The target is an SseB-like type III secretion system protein from Blastococcus xanthinilyticus, or possibly one domain of it. Its site consists of an exposed strand edge and a neighboring, largely hydrophobic surface bordered by helices and charged residues.

Target sequence: MSGMTTPLDAAPIRSAADLADRWRSLLHPLAFAGRSLWLTWIGRDGRRLPVVVPVDDLPRTPDPVLLVRLCDVHAGVLHGQLGGAGHLALALCRPGPAEVTGDDDAWTEALRSVLDGDAWSLHLAAAGRVLPVVDGRW

Starting minibinder, 72 residues: MSEILKEVAKILPDTPDEFPNKELLDSFEKNGYVLLESDPENGIYVYEKDGIKLRVEVLEDNESLIIRELKN

The two are predicted to dock like this:
């Protein structure tokens, strides 16, 4: 169908590597003064929702209130905008080394506990690099 | 606290299109946000409702809005 095109920027996102590339572009220069959690959503067909939501001033250890609200917003977007099927992409951004620390593990396990059964992923962004931490279902 | 997480699903259109920027920006006003600052050359807008300030950055490739809560 030569007369029908999608924008080049709408190319499907289907892997952790695809997401890492997008996080690198969004989070450039990958240097952070504080801890934040970034949220974006990808539909079942790999089409990205055109919104990116940073949650700044993230505490070092998991905040149960934030985790409940994250689940609520994800459920709202999943059912309201994504037709009941989609992927929650997360990036944890912080100062410090580009390697997983104990605090990162605590956040990862807390997110895993509230997102069990969902399609989701987590990348760590620190010190100029983006690393996959949770390679979730697609 | 993460007031942005409470507001996001309310602001998003039910079926956001591939090129959503105008529809998403219009949605802030439809949801009672008042435009405080506008820098269309850089794609930066600040909206406020009930003491909640949201900074909206329109990415130059027109693919996404970054929506962030501003704290005073």
């Amino acid at each position: 169908m030569s007369g029908m095109t999608t924008p080049l920027d709408a190319a499907p996102i289907r892997s952790a590597a695809d997401l890492a590339d997008r996080w690198r572009s969004l989070l450039h220069p990958l240097a952070f003064a504080g801890r934040s959690l970034w949220l974006t959503w990808i539909g079942r067909d790999g089409r990205r929702l055109p919104v990116v939501v940073p949650v700044d001033d993230l505490p070092r250890t998991p905040d149960p209130v934030l985790l409940v609200r994250l689940c609520d917003v994800h459920a709202g977007v999943l059912h309201g905008q994504l037709g009941g099927a989609g992927h929650l992409a997360l990036a944890l951004c912080r100062p410090g080394p580009a390697e997983v620390t104990g605090d990162d593990d605590a956040w990862t396990e807390a997110l895993r506990s509230v997102l069990d059964g969902d399609a989701w992923s987590l990348h760590l962004a620190a010190a100029g690099r983006v690393l996959p931490v949770v390679d979730g279902r697609w | 606290m993460s007031e942005i997480l409470k507001e996001v699903a309310k602001i998003l259109p039910d079926t956001p299109d591939e090129f959503p920027n105008k529809e998403l920006l219009d949605s802030f006003e439809k949801n009672g946000y008042v435009l405080l600052e506008s820098d269309p050359e850089n794609g930066i807008y600040v909206y406020e409702k009930d003491g909640i300030k949201l900074r909206v950055e329109v990415l130059e490739d027109n693919e996404s809005l970054i929506i962030r809560e501003l704290k005073n």

The binder lays its first helix against target V53, V55, R69 and V73, and pairs its fourth strand with the backbone of target P50 and V52. Below, residues belong to the binder unless identified as the target's. All structures and binding effects are computed rather than measured, and may be mistaken.

## Candidate 1: S2I, K6W, R68Y

Taken together, S2I, K6W and R68Y appear to strongly disfavor predicted binding, and are dropped. Near the N terminus, I2 reaches target V65, L66 and R69, while W6 meets target V73 and removes a positive charge beside target R69. On the fourth strand, Y68 gains target W38 but gives up the salt bridge to target D56. That loss may outweigh the added packing, though no change is isolated.

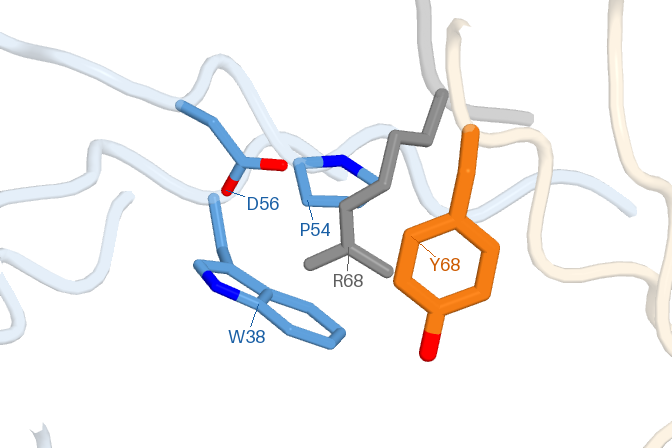
R68Y beside target W38, P54 and D56, with the old side chain gray, the new one orange and target residues blue. In every panel, a dashed line is a polar contact in that particular model; the discussion ignores those that don't recur across predictions.

## Candidate 2: A9P, I66F

The binder with A9P and I66F is expected to bind less avidly than the starting design, which stays. P9 contacts target V73 instead of G76, and the larger F66 trades target P54 for L26 and V52. Proline lacks the amide hydrogen that helices rely on, so strain in the first helix is a plausible cause.

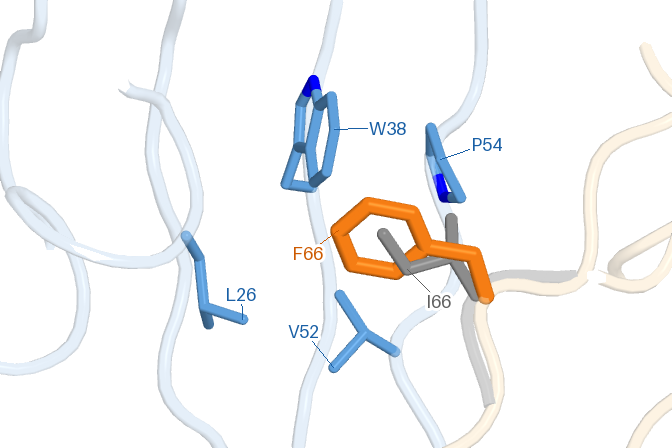
I66F with target L26, W38, V52 and P54.

## Candidate 3: P20S, N21V

As a result of P20S and N21V, predicted affinity is gained, and both carry forward. These positions, where a loop enters the second helix, previously made no lasting contact and now graze target P50. Elsewhere, I66 gains target V52 and E3 loses its salt bridge to target R69. Such small shifts do not clearly explain the gain.

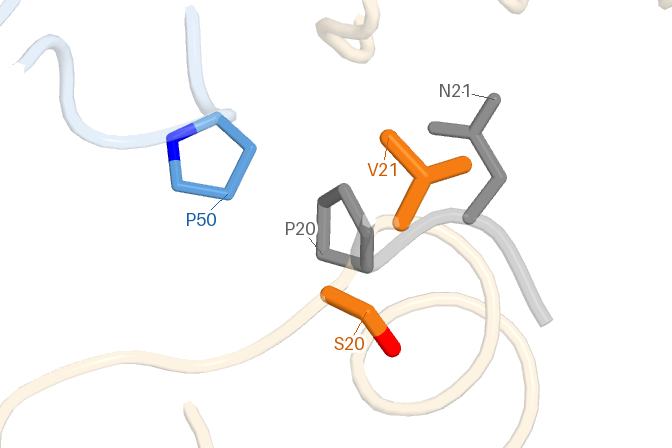
P20S and N21V near target P50.

## Candidate 4: L5I, E18Y, N62I

As a group, L5I, E18Y and N62I appear binding-neutral in the model and are not kept. In the first helix, I5 holds target V55, R69 and V73 but loses L39 and L70. In the loops, Y18 forfeits a salt bridge to target R47, while I62 adds packing against target L26 and a backbone hydrogen bond to target R48. Gains and losses may cancel.

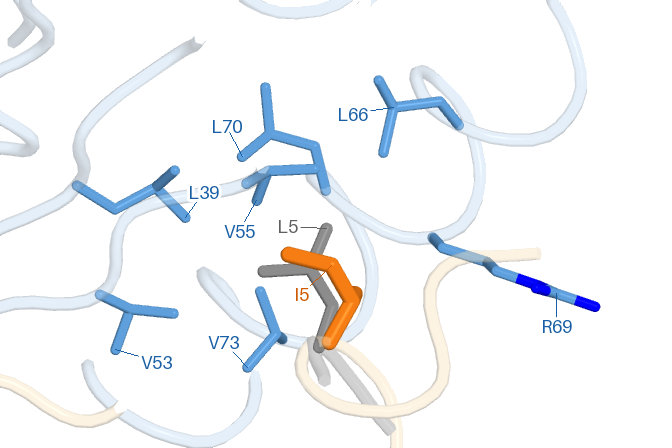
L5I among target L39, V53, V55, L66, R69, L70 and V73.

## Candidate 5: E29V, L36I

With E29V and L36I, the binder is predicted to bind about as avidly as the best design so far. Neither position, in the second helix and first strand respectively, engages the target before or after. Neither change is kept.

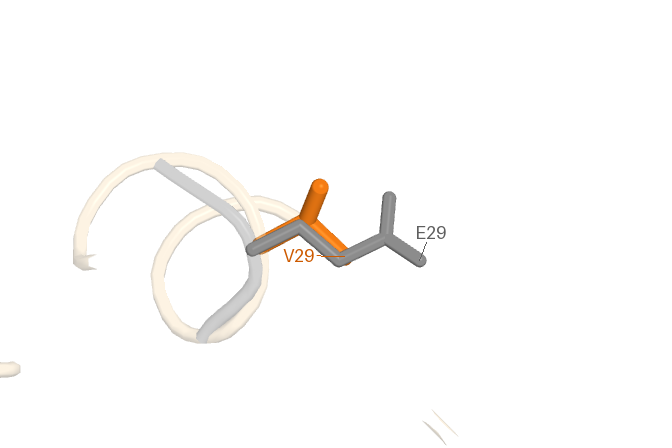
E29V, with no target residue near enough to draw.

## Candidate 6: L5Q, D14H

Following L5Q and D14H, much predicted affinity is lost, and both are discarded. L5 lay against target L39, V55, R69, L70 and V73, whereas Q5 retains only the last. Position 14 just brushes target G80 and Q81 either way. The likelier cause is therefore the polar amide placed in a hydrophobic pocket.

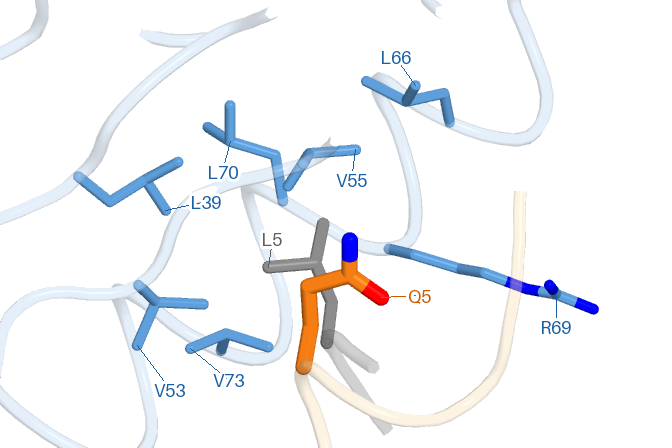
L5Q among target L39, V53, V55, L66, R69, L70 and V73.

## Candidate 7: S2T, E3K

Taken as a pair, S2T and E3K are computed to be binding-neutral and are set aside. T2 replaces a backbone hydrogen bond to target R69 with packing against target L66 and R69. E3 was only skimming that arginine, and K3 makes no lasting contact, so the charge reversal probably has little to disrupt.

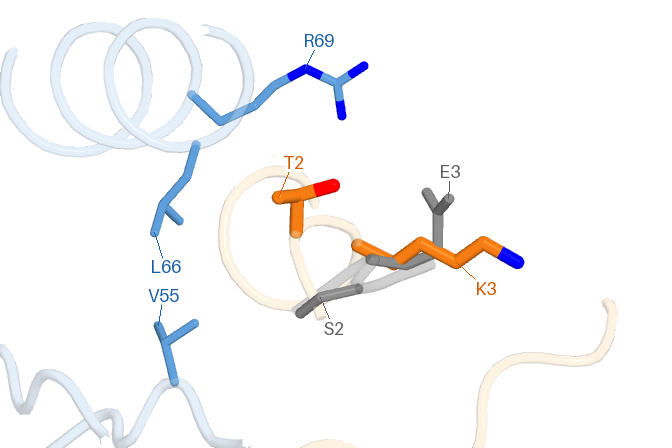
S2T and E3K near target V55, L66 and R69.

## Candidate 8: M1S, S20D

The binder with M1S and S20D is expected to bind more avidly than the best design so far, and takes its place. S1 lightly touches target V55 where methionine had no stable partner, and D20 loses serine's faint contact with target P50. Polar side chains may suit these loop positions, but the contacts leave the improvement unexplained.

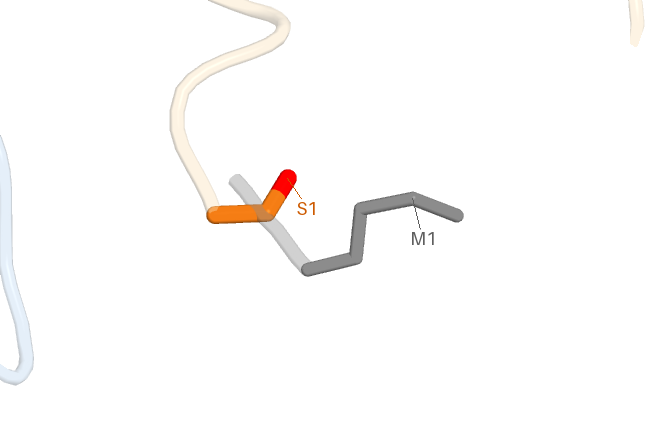
M1S, with no target residue close enough to show.

## Candidate 9: L5V, E63F

As a result of L5V and E63F, modelled affinity falls sharply, and neither is kept. The shorter V5 still meets target R69 and V73 but no longer reaches target L39, V55 or L70. Loop residue 63 moves from target L8 and A10 to P7. An underfilled pocket is a likely explanation, although F63 may contribute.

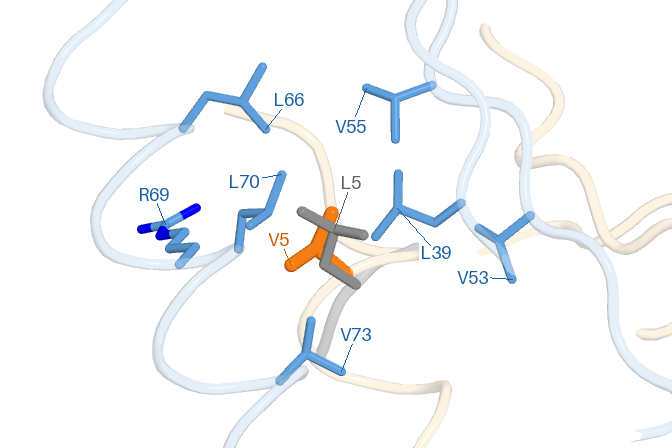
L5V among target L39, V53, V55, L66, R69, L70 and V73.

## Candidate 10: L12F, P13R, T15V

Together, L12F, P13R and T15V appear neutral for predicted binding and are not adopted. Toward the end of the first helix, the larger F12 adds target V77 to leucine's contacts. Position 13 loses its backbone hydrogen bond to target Q81, while F12 and V15 each form one. The contacts seem to be redistributed without net benefit.

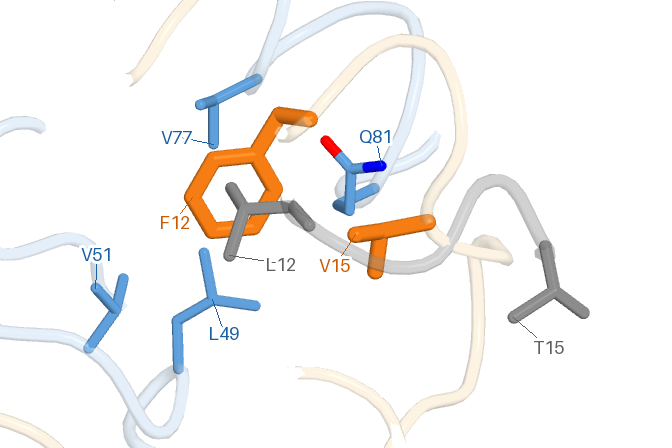
L12F and T15V with target L49, V51, V77 and Q81.

## Candidate 11: I4V, P13L, F28I

Carrying I4V, P13L and F28I, the binder is predicted to bind more avidly than the best design so far, and all three are retained. V4 touches target V55 as well as V53, L13 loses proline's backbone bond to target Q81, and position 28 stays off the interface. S1 gains a backbone hydrogen bond with target D56, S2 meets target L66 and A9 meets target V73, although L12 and R68 lose some packing. The smaller valine may let the helix seat better, but the credit belongs to the set.

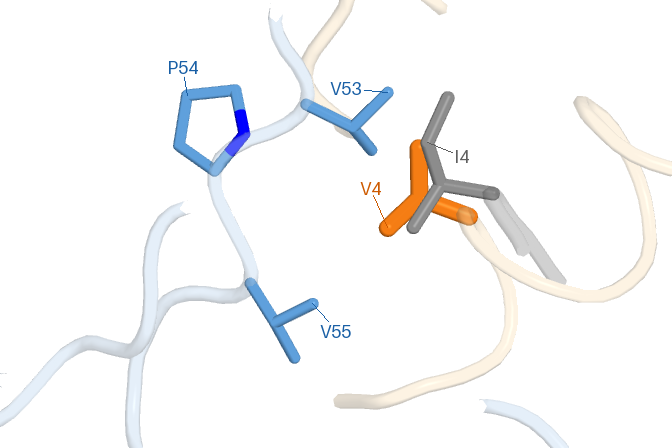
I4V beside target V53, P54 and V55.

## Candidate 12: S2V, L65W

With S2V and L65W, predicted affinity is lost, so both are dropped. V2 keeps target L66 but lacks a hydroxyl and loses the hydrogen bond to target R69. The links from S1 to target D56 and from E3 to target R69 also disappear. W65 preserves strand pairing and adds packing against target P50, which suggests that the cost lies at the N terminus.

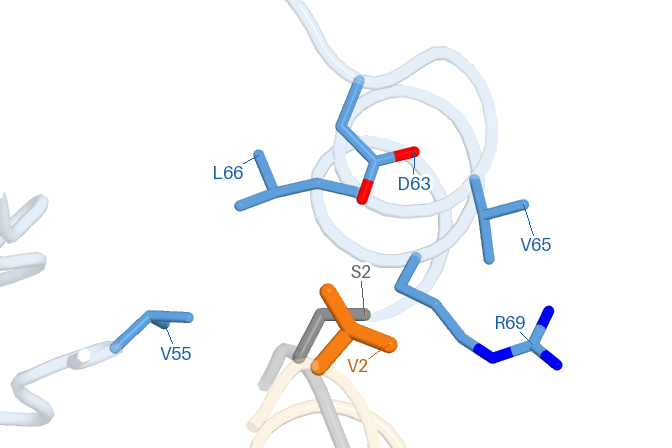
S2V near target V55, D63, V65, L66 and R69.

## Candidate 13: S64T, I66A, E69Q

In combination, S64T, I66A and E69Q are modelled as binding-neutral and are not kept. A66 gives up isoleucine's packing against target W38, V52 and P54. T64 keeps the hydrogen bond to target R22 and adds target V51 and V52, perhaps compensating. Position 69 only grazes target D56 in either form.

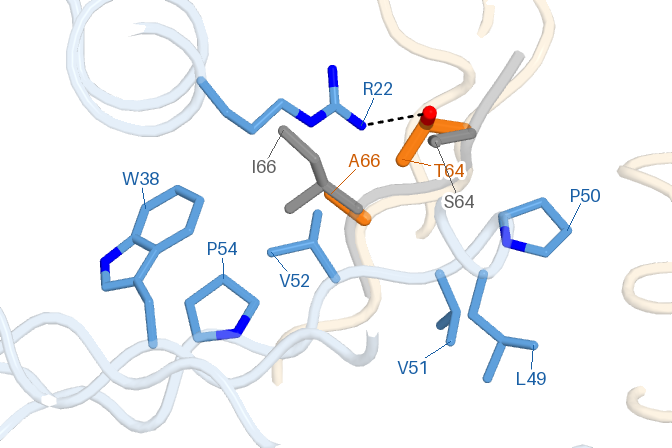
S64T and I66A with target R22, W38, L49, P50, V51, V52 and P54.

## Candidate 14: D20V, L65K

The binder with D20V and L65K is expected to bind less avidly than the best design so far, which stands. V20 loses a marginal contact with target P50. K65 maintains strand pairing and rests against that proline, but neighboring S64 exchanges target R22 and P50 for a hydrogen bond to target R48. A charge near target R22 and R48 may be unwelcome, though the two changes cannot be separated.

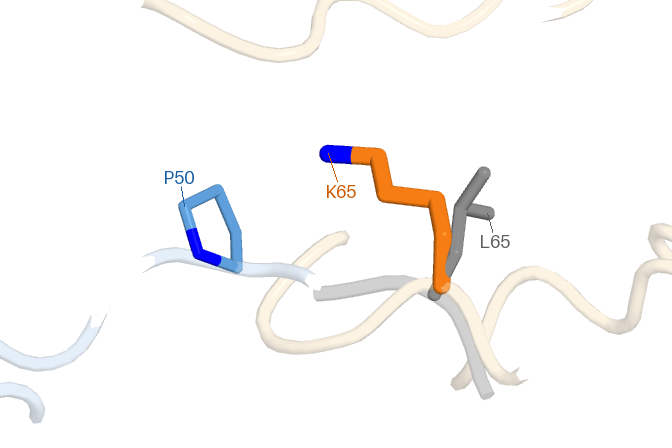
L65K next to target P50.

## Candidate 15: E29V, N62G, K71P

As a result of E29V, N62G and K71P, computed affinity is neither gained nor lost, and none carries forward. Positions 29 and 62 have no lasting target partner before or after. Near the C terminus, P71 removes only a glancing contact with target D57, which apparently contributes little.

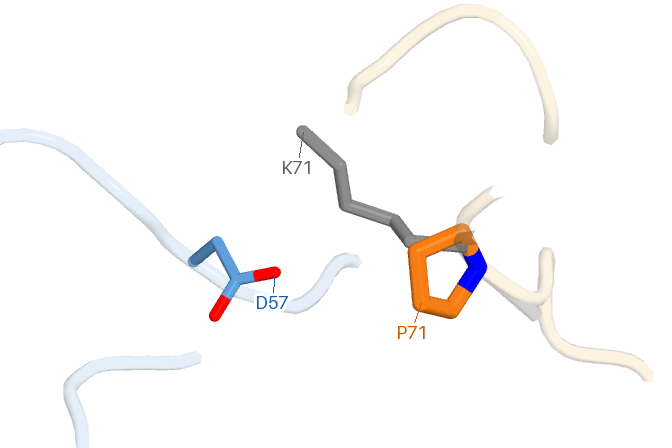
K71P near target D57.

## Candidate 16: S27A, I66A

Taken together, S27A and I66A appear binding-neutral in the prediction and are left out. Position 27, in the second helix, stays clear of the target. A66 retains target P54 but loses W38 and V52. Meanwhile L59 and E60 reach target L26, and E60 replaces S64 as the partner of target R22. This rearrangement may offset the smaller side chain.

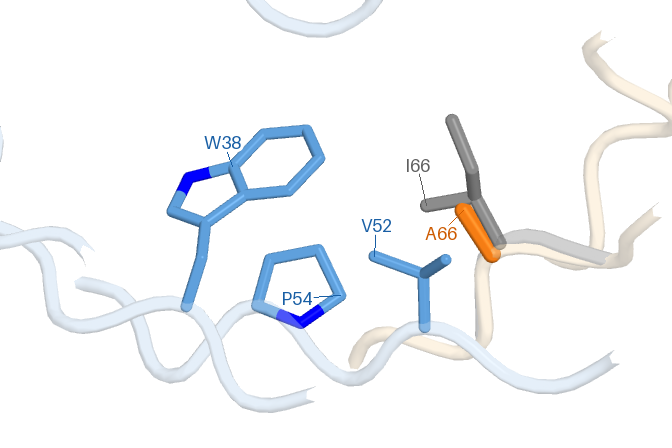
I66A with target W38, V52 and P54.

## Candidate 17: V46I, S64T

With V46I and S64T, the binder is predicted to bind about as avidly as the best design so far, and neither is adopted. Position 46, in the second strand, remains outside the interface. T64 loses packing against target P50 but, like serine, has a hydroxyl and bonds to target R22, which may make the two interchangeable.

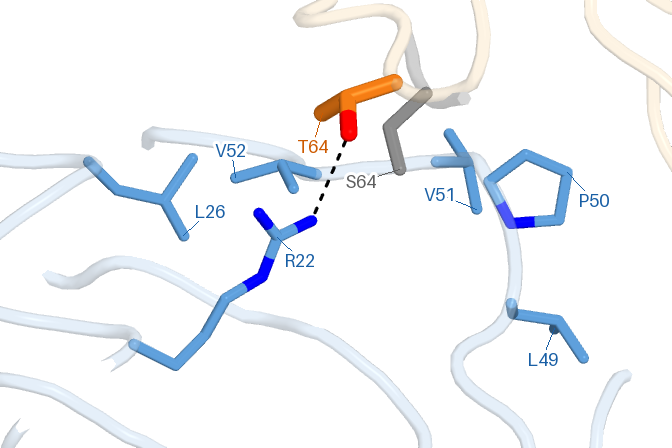
S64T with target R22, L26, L49, P50, V51 and V52.

## Candidate 18: S1I, L12R, E63N

After S1I, L12R and E63N, a large amount of predicted affinity is lost, and all are discarded. I1 loses the backbone bond with target D56, and R12 loses the one to target Q81. N63 gains hydrogen bonds to target T6 and R48, but the binder shifts, separating S2, E3 and V4 from target L66, R69 and V55, respectively. Loosening both ends of the first helix probably outweighs the new loop contacts.

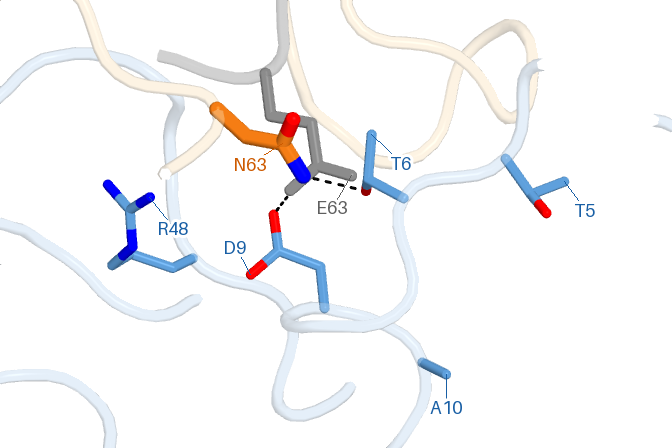
E63N near target T5, T6, D9, A10 and R48.

## The resulting design and what the target favors

The best design overall is candidate 11, which differs from the start by M1S, I4V, P13L, P20D, N21V and F28I. It is predicted to bind far better than the starting design, and its interface is modelled with confidence.

Final sequence: SSEVLKEVAKILLDTPDEFDVKELLDSIEKNGYVLLESDPENGIYVYEKDGIKLRVEVLEDNESLIIRELKN

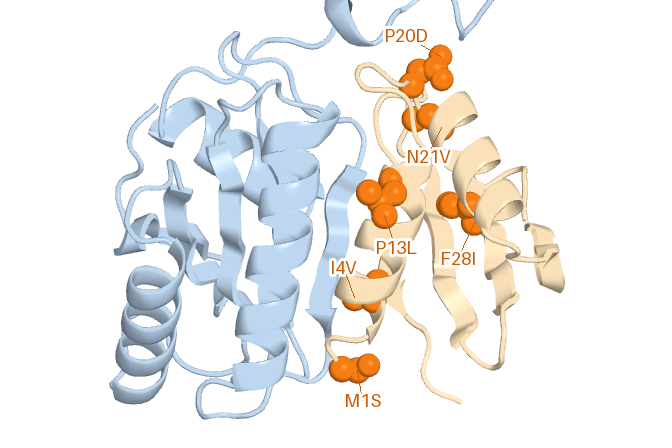
The final complex, with the target pale blue, the binder pale orange and side chains that differ from the start as orange spheres.

The predictions favor a hydrophobic face on the first helix, built from V4, L5, V8 and A9, with leucine reaching into the pocket of target L39, V55 and L70. They also favor small polar residues at positions 1 and 2, beside target D56 and R69, and backbone hydrogen bonds to target Q81 at the helix's far end. F19 and L24 add hydrophobic cover over target L49 to V51.

Along the target's strand edge, the favored design pairs the backbones of L65 and I67, flanked by serine or threonine at 64 for target R22 and arginine at 68 for target D56. Position 66 tolerates alanine as well as isoleucine.

Because every change comes with others, individual preferences remain inferences. With that limit, the predictions argue against a shorter or polar residue at 5, proline at 9, aliphatic replacements at 1 or 2, positive charge at 12 or 65, and trading the R68 salt bridge for aromatic bulk.